Fitting a helical minibinder to a META domain

The surface our binder covers is a patch of strands and neighbouring loops on a META domain-containing protein from Acinetobacter ursingii. The strands mix nonpolar and charged side chains, while the loops are largely polar. Every structure and outcome here is predicted by a model, and none has been measured.

The target: MLYQQHWVATEINGFQVESSEKTPQIQFDSSSKRFSGSDGCNQIMGSFNTTDDHLSFGQIASTKMMCPDANSLTATQYQQALAKVTSYRASSQLLVLFDQNGQTLIAFKKADT

The starting binder, 92 residues long: SNRIIEELWEEILDFFDEYNDITPETSVEDVEELYRRVQEVLEEIERRLEEDEFYRRNRYDFEMMKRILENLLGDLADKIAEARRRRRRRRQ

Folding the sequences together gives this model.
């Protein structure tokens, strides 16, 4: 259940991400094959492709805001992780993204409504 | 491809679907059984982290699973409390 959901990151590369307005977020539009969201510093968007459990992201477009060093580090780690994604697993409340070796890159929870 | 990690994630995702299926009609016993099954997986991961080199080598993945399961147990405890309140109201 990848679509119709707003996802808020909880884990990036094995580190907990504290919930805040600056937490990385993503959503996927099935009709346009476009994702959009935030890396914790900038708004980001781009294309994605899926087949079964395979997932890949195209080039990431980003705004260019200045952020505190901690937010910029999180944003860098998040975008680097997105670039490595090759597969995903999703339920109604949990999304997990993996690299080509099956290592977990990012975990998301469903955003509170 | 790491099948142990992938299979554990699949089991964890199934727990979340079961959690999402809880309704006011779900018995307290069924919610308690889901809690027990989630707890068993968490305890197995904790044990393996102490005893199994593969788990320690992949500590990032398994510590993440632990945190996610701990949060789900908290959510299930809330659902158990809700189910128990509904049962008491029906008995009055």
């Amino acid at each position: 259940m990848l679509y119709q959901q707003h996802w808020v990151a909880t884990e990036i590369n094995g580190f907990q991400v504290e919930s805040s307005e600056k937490t990385p977020q993503i959503q996927f539009d099935s009709s346009s094959k476009r994702f959009s969201g935030s890396d914790g510093c900038n708004q980001i968007m781009g294309s994605f492709n899926t087949t079964d459990d395979h997932l890949s992201f195209g080039q990431i477009a980003s705004t260019k805001m200045m952020c505190p060093d901690a937010n910029s580090l999180t944003a860098t780690q998040y975008q680097q992780a997105l670039a490595k994604v090759t597969s995903y697993r999703a339920s109604s409340q949990l999304l997990v993204l993996f690299d080509q070796n099956g290592q977990t890159l990012i975990a998301f929870k469903k955003a509170d409504t | 491809s790491n099948r142990i990690i992938e299979e554990l994630w699949e089991e964890i995702l199934d727990f979340f679907d079961e959690y999402n299926d809880i309704t006011p009609e779900t018995s307290v016993e069924d919610v308690e059984e889901l809690y027990r099954r989630v707890q068993e997986v968490l305890e197995e991961i904790e044990r393996r982290l102490e005893e199994d080199e593969f788990y320690r080598r992949n500590r990032y993945d398994f510590e993440m699973m632990k945190r996610i399961l701990e949060n789900l147990l908290g959510d299930l405890a809330d659902k158990i409390a809700e189910a128990r309140r509904r049962r008491r109201r029906r008995r009055q």

The binder meets this patch with its first and third helices. Each variant is built on, and compared with, the best design so far, which we call the template.

Q: Compared with the starting template, does the variant with E10R and L13V have better predicted binding?

A: No, predicted binding declines, and the model cannot place the binder reliably. In helix 1, Glu10 forms a salt bridge with the target's Arg89, while Leu13 rests against target Arg89, Ala90, Ser91 and Leu94. Arginine would bring like charges together and valine would fill less space, so either replacement could be responsible.

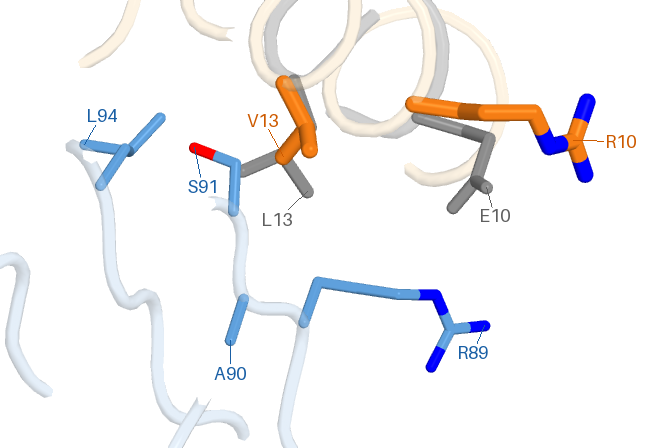
L13V and E10R near target Arg89, Ala90, Ser91 and Leu94, with old side chains gray, new ones orange and target residues blue. The close-ups each come from a single predicted structure, whose polar contacts are dashed; the text goes by what most predictions agree on, which may be fewer bonds.

Q: If we swap in E6V and Y60Q, does the modelled hold on the target change?

A: Yes, it is much stronger. Glu6 has no lasting contact, whereas Val6 reaches the target's Phe98. In helix 3, Tyr60 lies against target Gly14; Gln60 keeps that contact and also hydrogen-bonds to the backbone of target Asn13, as a flexible amide is well suited to do. The binder's Trp9 also gains target Leu94. The replacements share the credit, and this variant becomes the template.

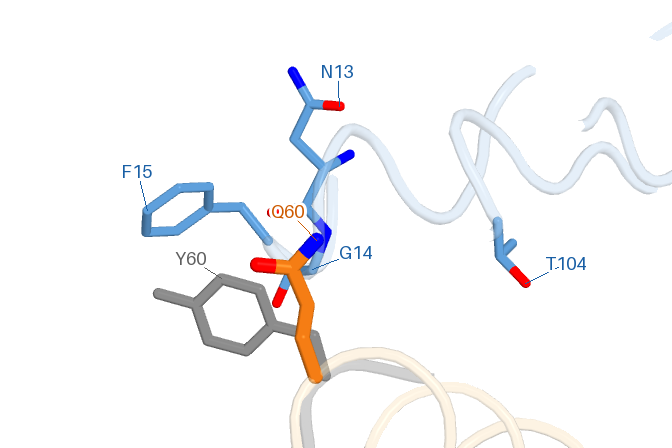
Y60Q beside target Asn13, Gly14, Phe15 and Thr104.

Q: Do N2R and E10A improve predicted binding?

A: No, they make it much worse. Arg2 still touches the target's Gly102 but lacks Asn2's hydrogen bond to the backbone of target Asn101. Ala10, short and uncharged, gives up the salt bridge and hardly reaches target Arg89. We cannot tell which loss matters more.

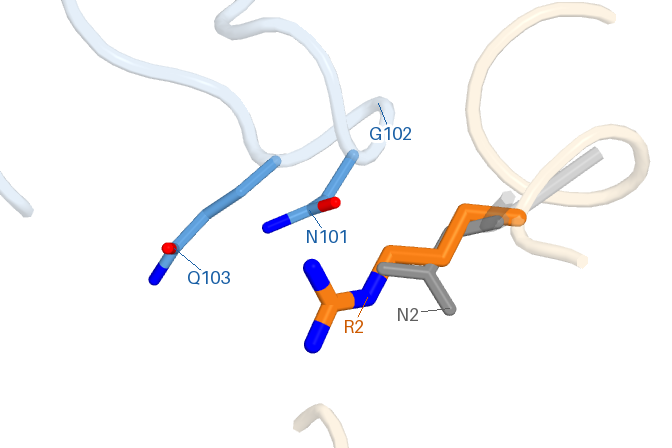
N2R beside target Asn101, Gly102 and Gln103.

Q: Against the template, does pairing N2R with L13F give better predicted binding?

A: No, it declines. Arg2 keeps the backbone bond to target Asn101 this time, and Phe13 extends leucine's reach to target Val96. However, the binder's Val6, Trp9 and Glu10 stop resting against target Phe98, Leu94 and Arg89, respectively. The ring may be shifting its helix.

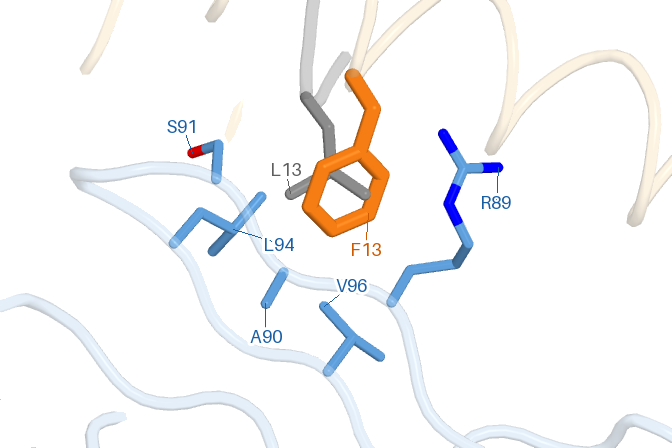
L13F among target Arg89, Ala90, Ser91, Leu94 and Val96.

Q: If we swap in N2R and L13F together with N20D and M64A, is the modelled hold any different?

A: Yes, it is stronger. Phe13 again reaches target Val96, the same neighbouring contacts are lost, and Arg2 only grazes target Asn101. Asp20 keeps asparagine's hydrogen bonds to target Ser92 and Gln93. Ala64 touches target Glu11 but, unlike methionine, not Thr104, whose backbone now bonds to the binder's Gln60. Binder Tyr19 also gains target Gln93.

Comparison with the previous variant credits N20D, M64A or both, perhaps because a smaller residue 64 lets helix 3 settle differently. All four replacements enter the template.

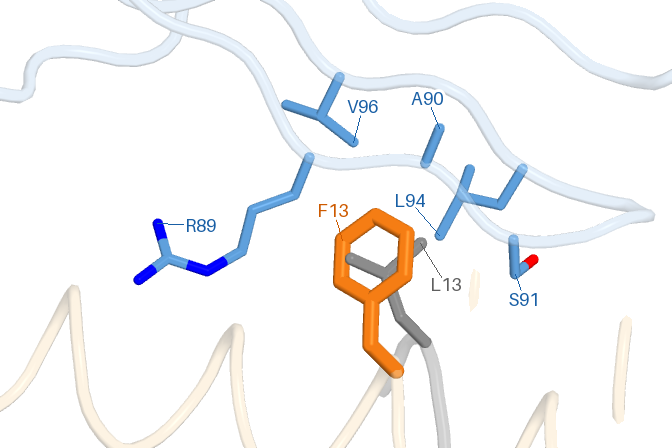
L13F with target Arg89, Ala90, Ser91, Leu94 and Val96 around it.

Q: Do Q60Y and R67Y improve predicted binding?

A: No, it becomes far worse. Tyr60 lies along target Asn13, Gly14 and Phe15, losing glutamine's hold on Gln103 and the Thr104 backbone. In helix 3, Arg67 has a salt bridge to target Glu11 and a backbone bond to Gly14; Tyr67 makes neither, resting against Thr10, Glu11 and Gln16. Bulky rings may fit this polar edge poorly.

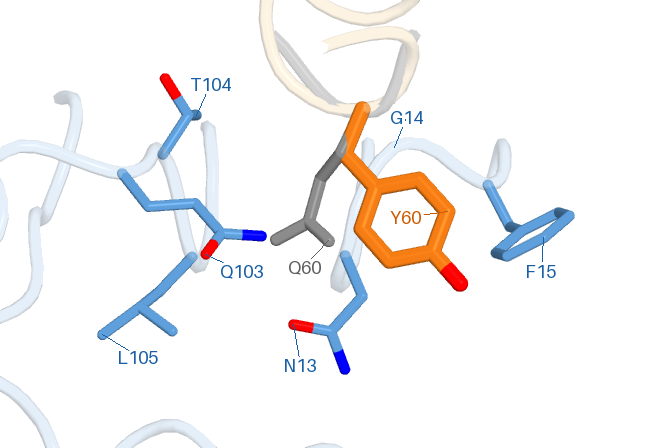
Q60Y between target residues Asn13 to Phe15 and Gln103 to Leu105.

Q: Relative to the template, is predicted binding better with R67M and I68K?

A: No, it falls sharply, and no dependable arrangement of the complex emerges. Methionine cannot reproduce Arg67's polar bonds, and lysine puts a charge where Ile68 meets the target's Leu94. Burying a charge beside leucine is a plausible cost, though it is not tested alone.

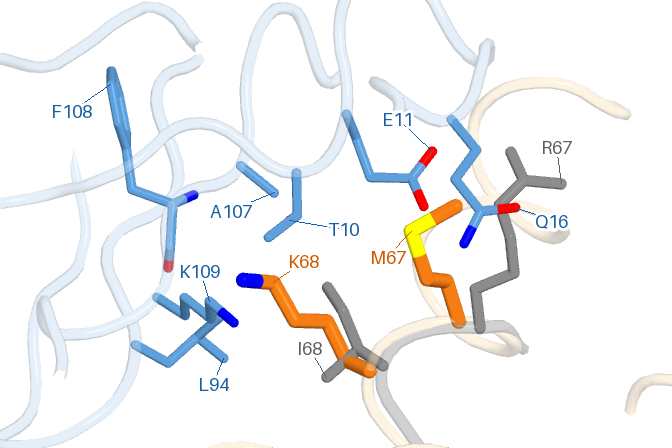
R67M and I68K overlaid on the template's pose, near target Thr10, Glu11, Gln16, Leu94 and Ala107.

Q: If we swap in D20K and R67Q, does the modelled grip change?

A: Yes, it weakens greatly. Lys20 merely brushes target Ser92, losing aspartate's hydrogen bonds to Ser92 and Gln93. Gln67 stays against target Glu11 and Gln16 without arginine's polar bonds. The loop around Ser92 may need a short hydrogen-bond acceptor, which lysine is not.

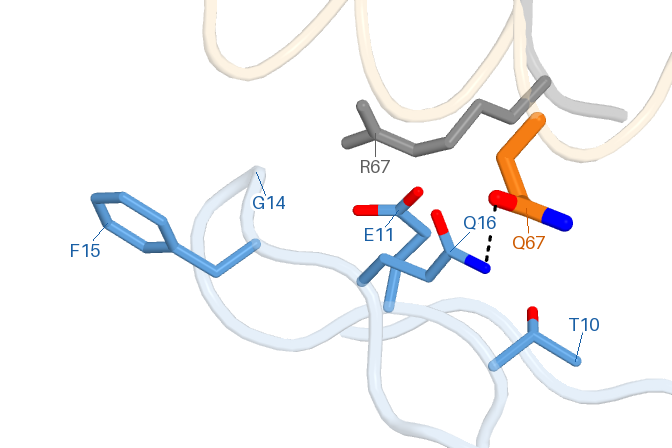
R67Q beside target Thr10, Glu11, Gly14, Phe15 and Gln16.

Q: Do D20L and Q60H improve predicted binding?

A: No, they make it much worse, leaving the binder's placement uncertain. Leucine cannot form Asp20's hydrogen bonds to target Ser92 and Gln93, and histidine's ring may not reach the target's Thr104 backbone as Gln60 does. Both explanations are inferences from the template.

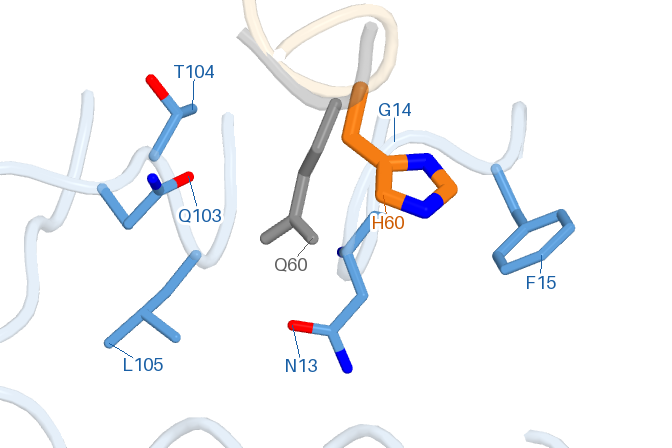
Q60H near target Asn13, Gly14, Gln103 and Thr104.

Q: Compared with the template, does the F13W and R67S variant have better predicted binding?

A: No, it is on a par, and the template stays. Trp13 covers the same target residues as phenylalanine. Ser67 touches only target Glu11, without a salt bridge. Elsewhere, binder Ala64 gains target Thr104 while Trp9 loses its hydrogen bond there. Unless tryptophan is compensating, Arg67's bonds matter less than their appearance suggests.

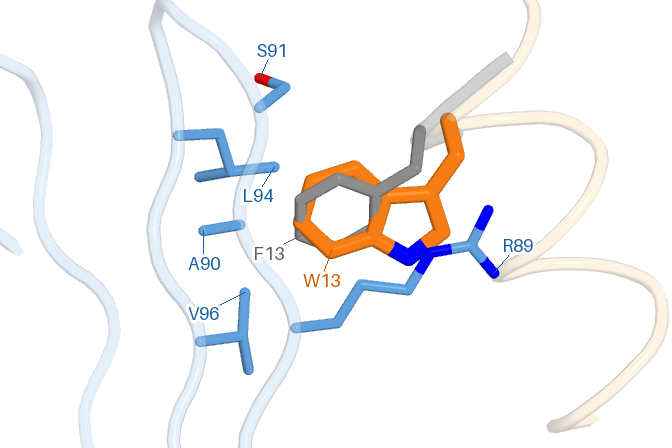
F13W among target Arg89, Ala90, Ser91, Leu94 and Val96.

Q: If we swap in F13M and Y19F, is the modelled hold any different?

A: Yes, it is weaker. Met13 reaches the same target residues as the ring, but Phe19 loses tyrosine's contact with target Gln93. The binder's Asp20 and Gln60 also lose their bonds to target Ser92 and Thr104, respectively. A flexible methionine may seat the helix less firmly than an aromatic ring.

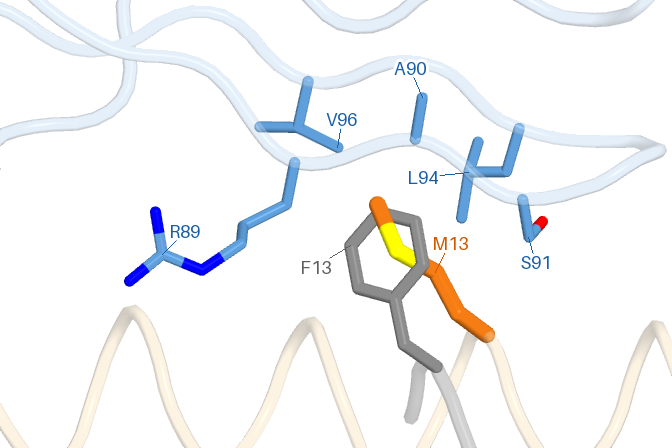
F13M against target Arg89, Ala90, Ser91, Leu94 and Val96.

Q: Do R2L, E10Y, Q60L and A64K improve predicted binding?

A: No, it is far worse, and the model finds no trustworthy placement. Arg2 and Glu10 make only glancing contact in the template, so suspicion falls on helix 3. Leu60 cannot hydrogen-bond through its side chain, and Lys64 may crowd the spot where alanine meets target Glu11, despite the attractive charge. No single replacement can be blamed.

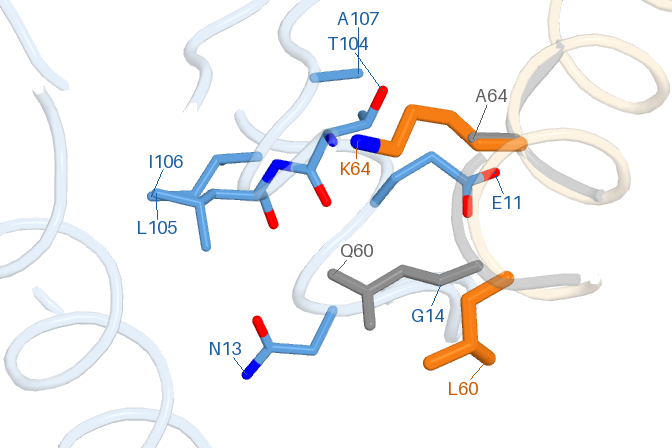
Q60L and A64K overlaid on the template's pose, near target Glu11, Asn13, Gly14 and Thr104.

Q: Against the template, is predicted binding better with R67G and I68V?

A: Yes, it improves. Gly67 gives up arginine's salt bridge and backbone bond, scarcely touching target Glu11 and Gln16, while Val68 keeps isoleucine's contact with target Leu94. Binder Glu63 takes over from Gln60 against target Gly14, and Arg2 bonds to the target's Gly102 backbone. These contacts do not readily explain the gain, although less bulk may help the helix sit. Both replacements join the template.

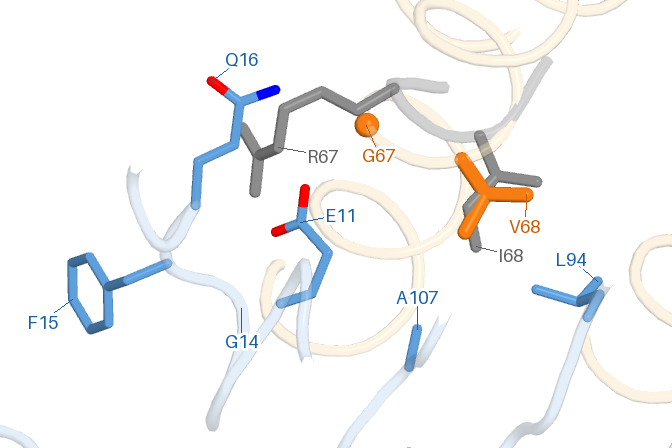
R67G and I68V near target Glu11, Gly14, Gln16, Leu94 and Ala107.

Q: If we swap in I12V and F13L, does the modelled grip change?

A: Yes, it loosens. Residue 12 only skims target Leu94, whether isoleucine or valine. Leu13 keeps most of phenylalanine's partners but falls short of target Val96, the likelier cause in this template.

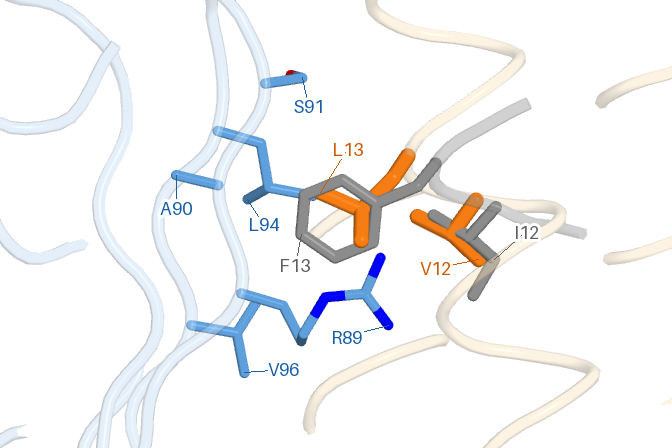
F13L and I12V near target Arg89, Ala90, Ser91, Leu94 and Val96.

Q: Do V6Q, Y19A, E25R and E63S improve predicted binding?

A: No, they are roughly neutral and are not kept. Position 6 and loop position 25 have no persistent target contact before or after, and Ser63 touches target Gly14 as glutamate does. Ala19 loses target Gln93, as does the hydrogen bond from binder Asp20, suggesting that these contacts are dispensable.

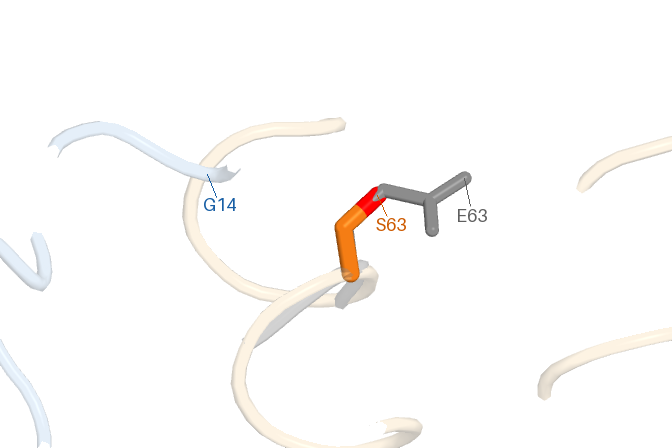
E63S beside target Gly14.

Q: Compared with the template, does the E10T and F16V variant have better predicted binding?

A: No, it is about level, so the template stands. Thr10 hydrogen-bonds to target Arg89, which glutamate by now hardly reaches. Val16 keeps phenylalanine's contacts with target Gln93 and Leu94, though binder Tyr19 loses Gln93. A ring seems optional at position 16.

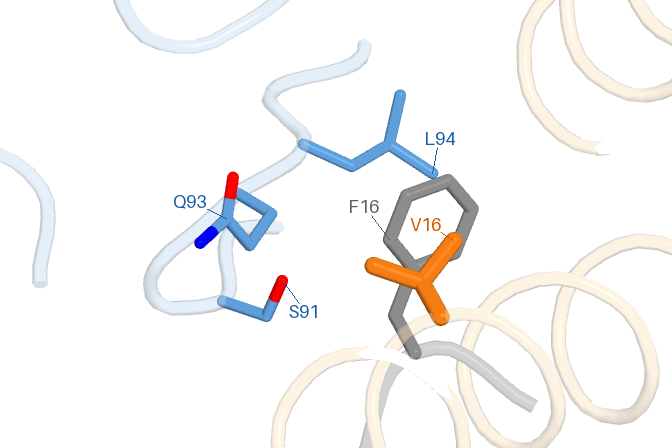
F16V beside target Ser91, Gln93 and Leu94.

Q: If we swap in F16M and D61E, is the modelled hold any different?

A: Yes, it is much weaker. Met16 keeps target Leu94 but loses Gln93. In helix 3, Glu61 retains aspartate's hydrogen bonds to the side chain and backbone of target Thr104, yet no longer nestles against Gln103 and Thr104. Binder Trp9 and Gln60 also lose, respectively, a bond to Thr104 and contact with Gln103. The extra carbon may push this region apart, though Met16 could contribute.

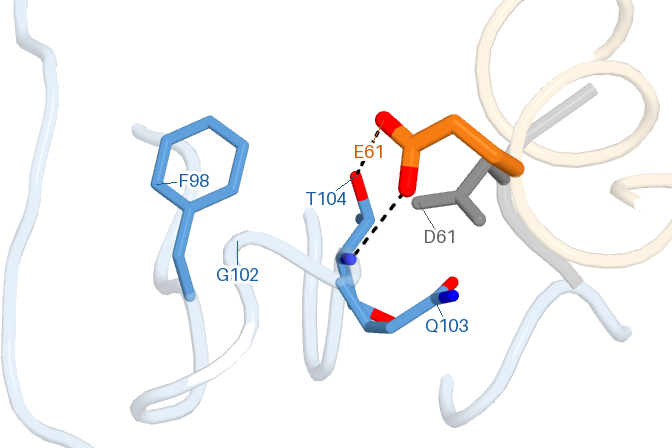
D61E near target Phe98, Gly102, Gln103 and Thr104.

The best design overall is the template made by R67G and I68V, which also carries N2R, E6V, L13F, N20D, Y60Q and M64A. It is predicted to bind far better than the starting binder, and its modelled interface is confident.

Its sequence: SRRIIVELWEEIFDFFDEYDDITPETSVEDVEELYRRVQEVLEEIERRLEEDEFYRRNRQDFEAMKGVLENLLGDLADKIAEARRRRRRRRQ

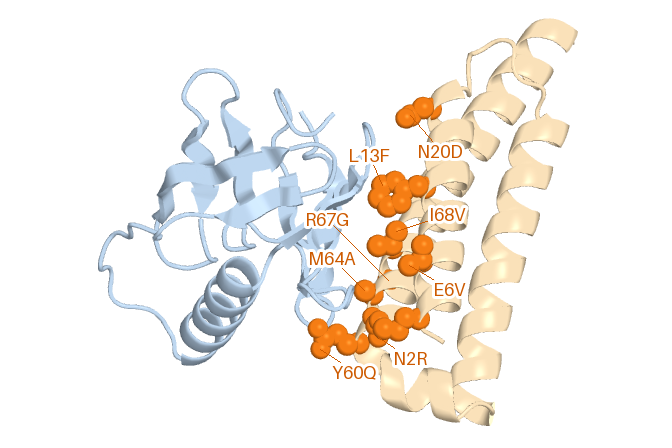
The whole final complex, with the target pale blue, the binder pale orange and side chains that differ from the start as orange spheres.

So what does this target want? The predictions favor nonpolar cover for its Leu94, Val96 and Phe98. Binder Trp9, never replaced, lies across Val96 and Phe98; an aromatic ring at position 13 spans Arg89 to Val96; and nonpolar residues at 16 and 68 flank Leu94. Around that centre, they favor compact polar partners: binder Asp20 for the target's Ser92 loop, Gln60 for Asn13 and the Thr104 backbone, and Asp61 for Thr104. Small residues suit binder positions 64 and 67, where the salt bridge to target Glu11 can be spared, while positions 6, 19, 25 and 63 appear tolerant.

The predictions disfavor variants with rings or leucine at 60, lysine or leucine at 20, lysine at 64 or 68, glutamate at 61, or arginine at 10 facing the target's Arg89. Because every variant combines replacements, these preferences remain inferences about each position.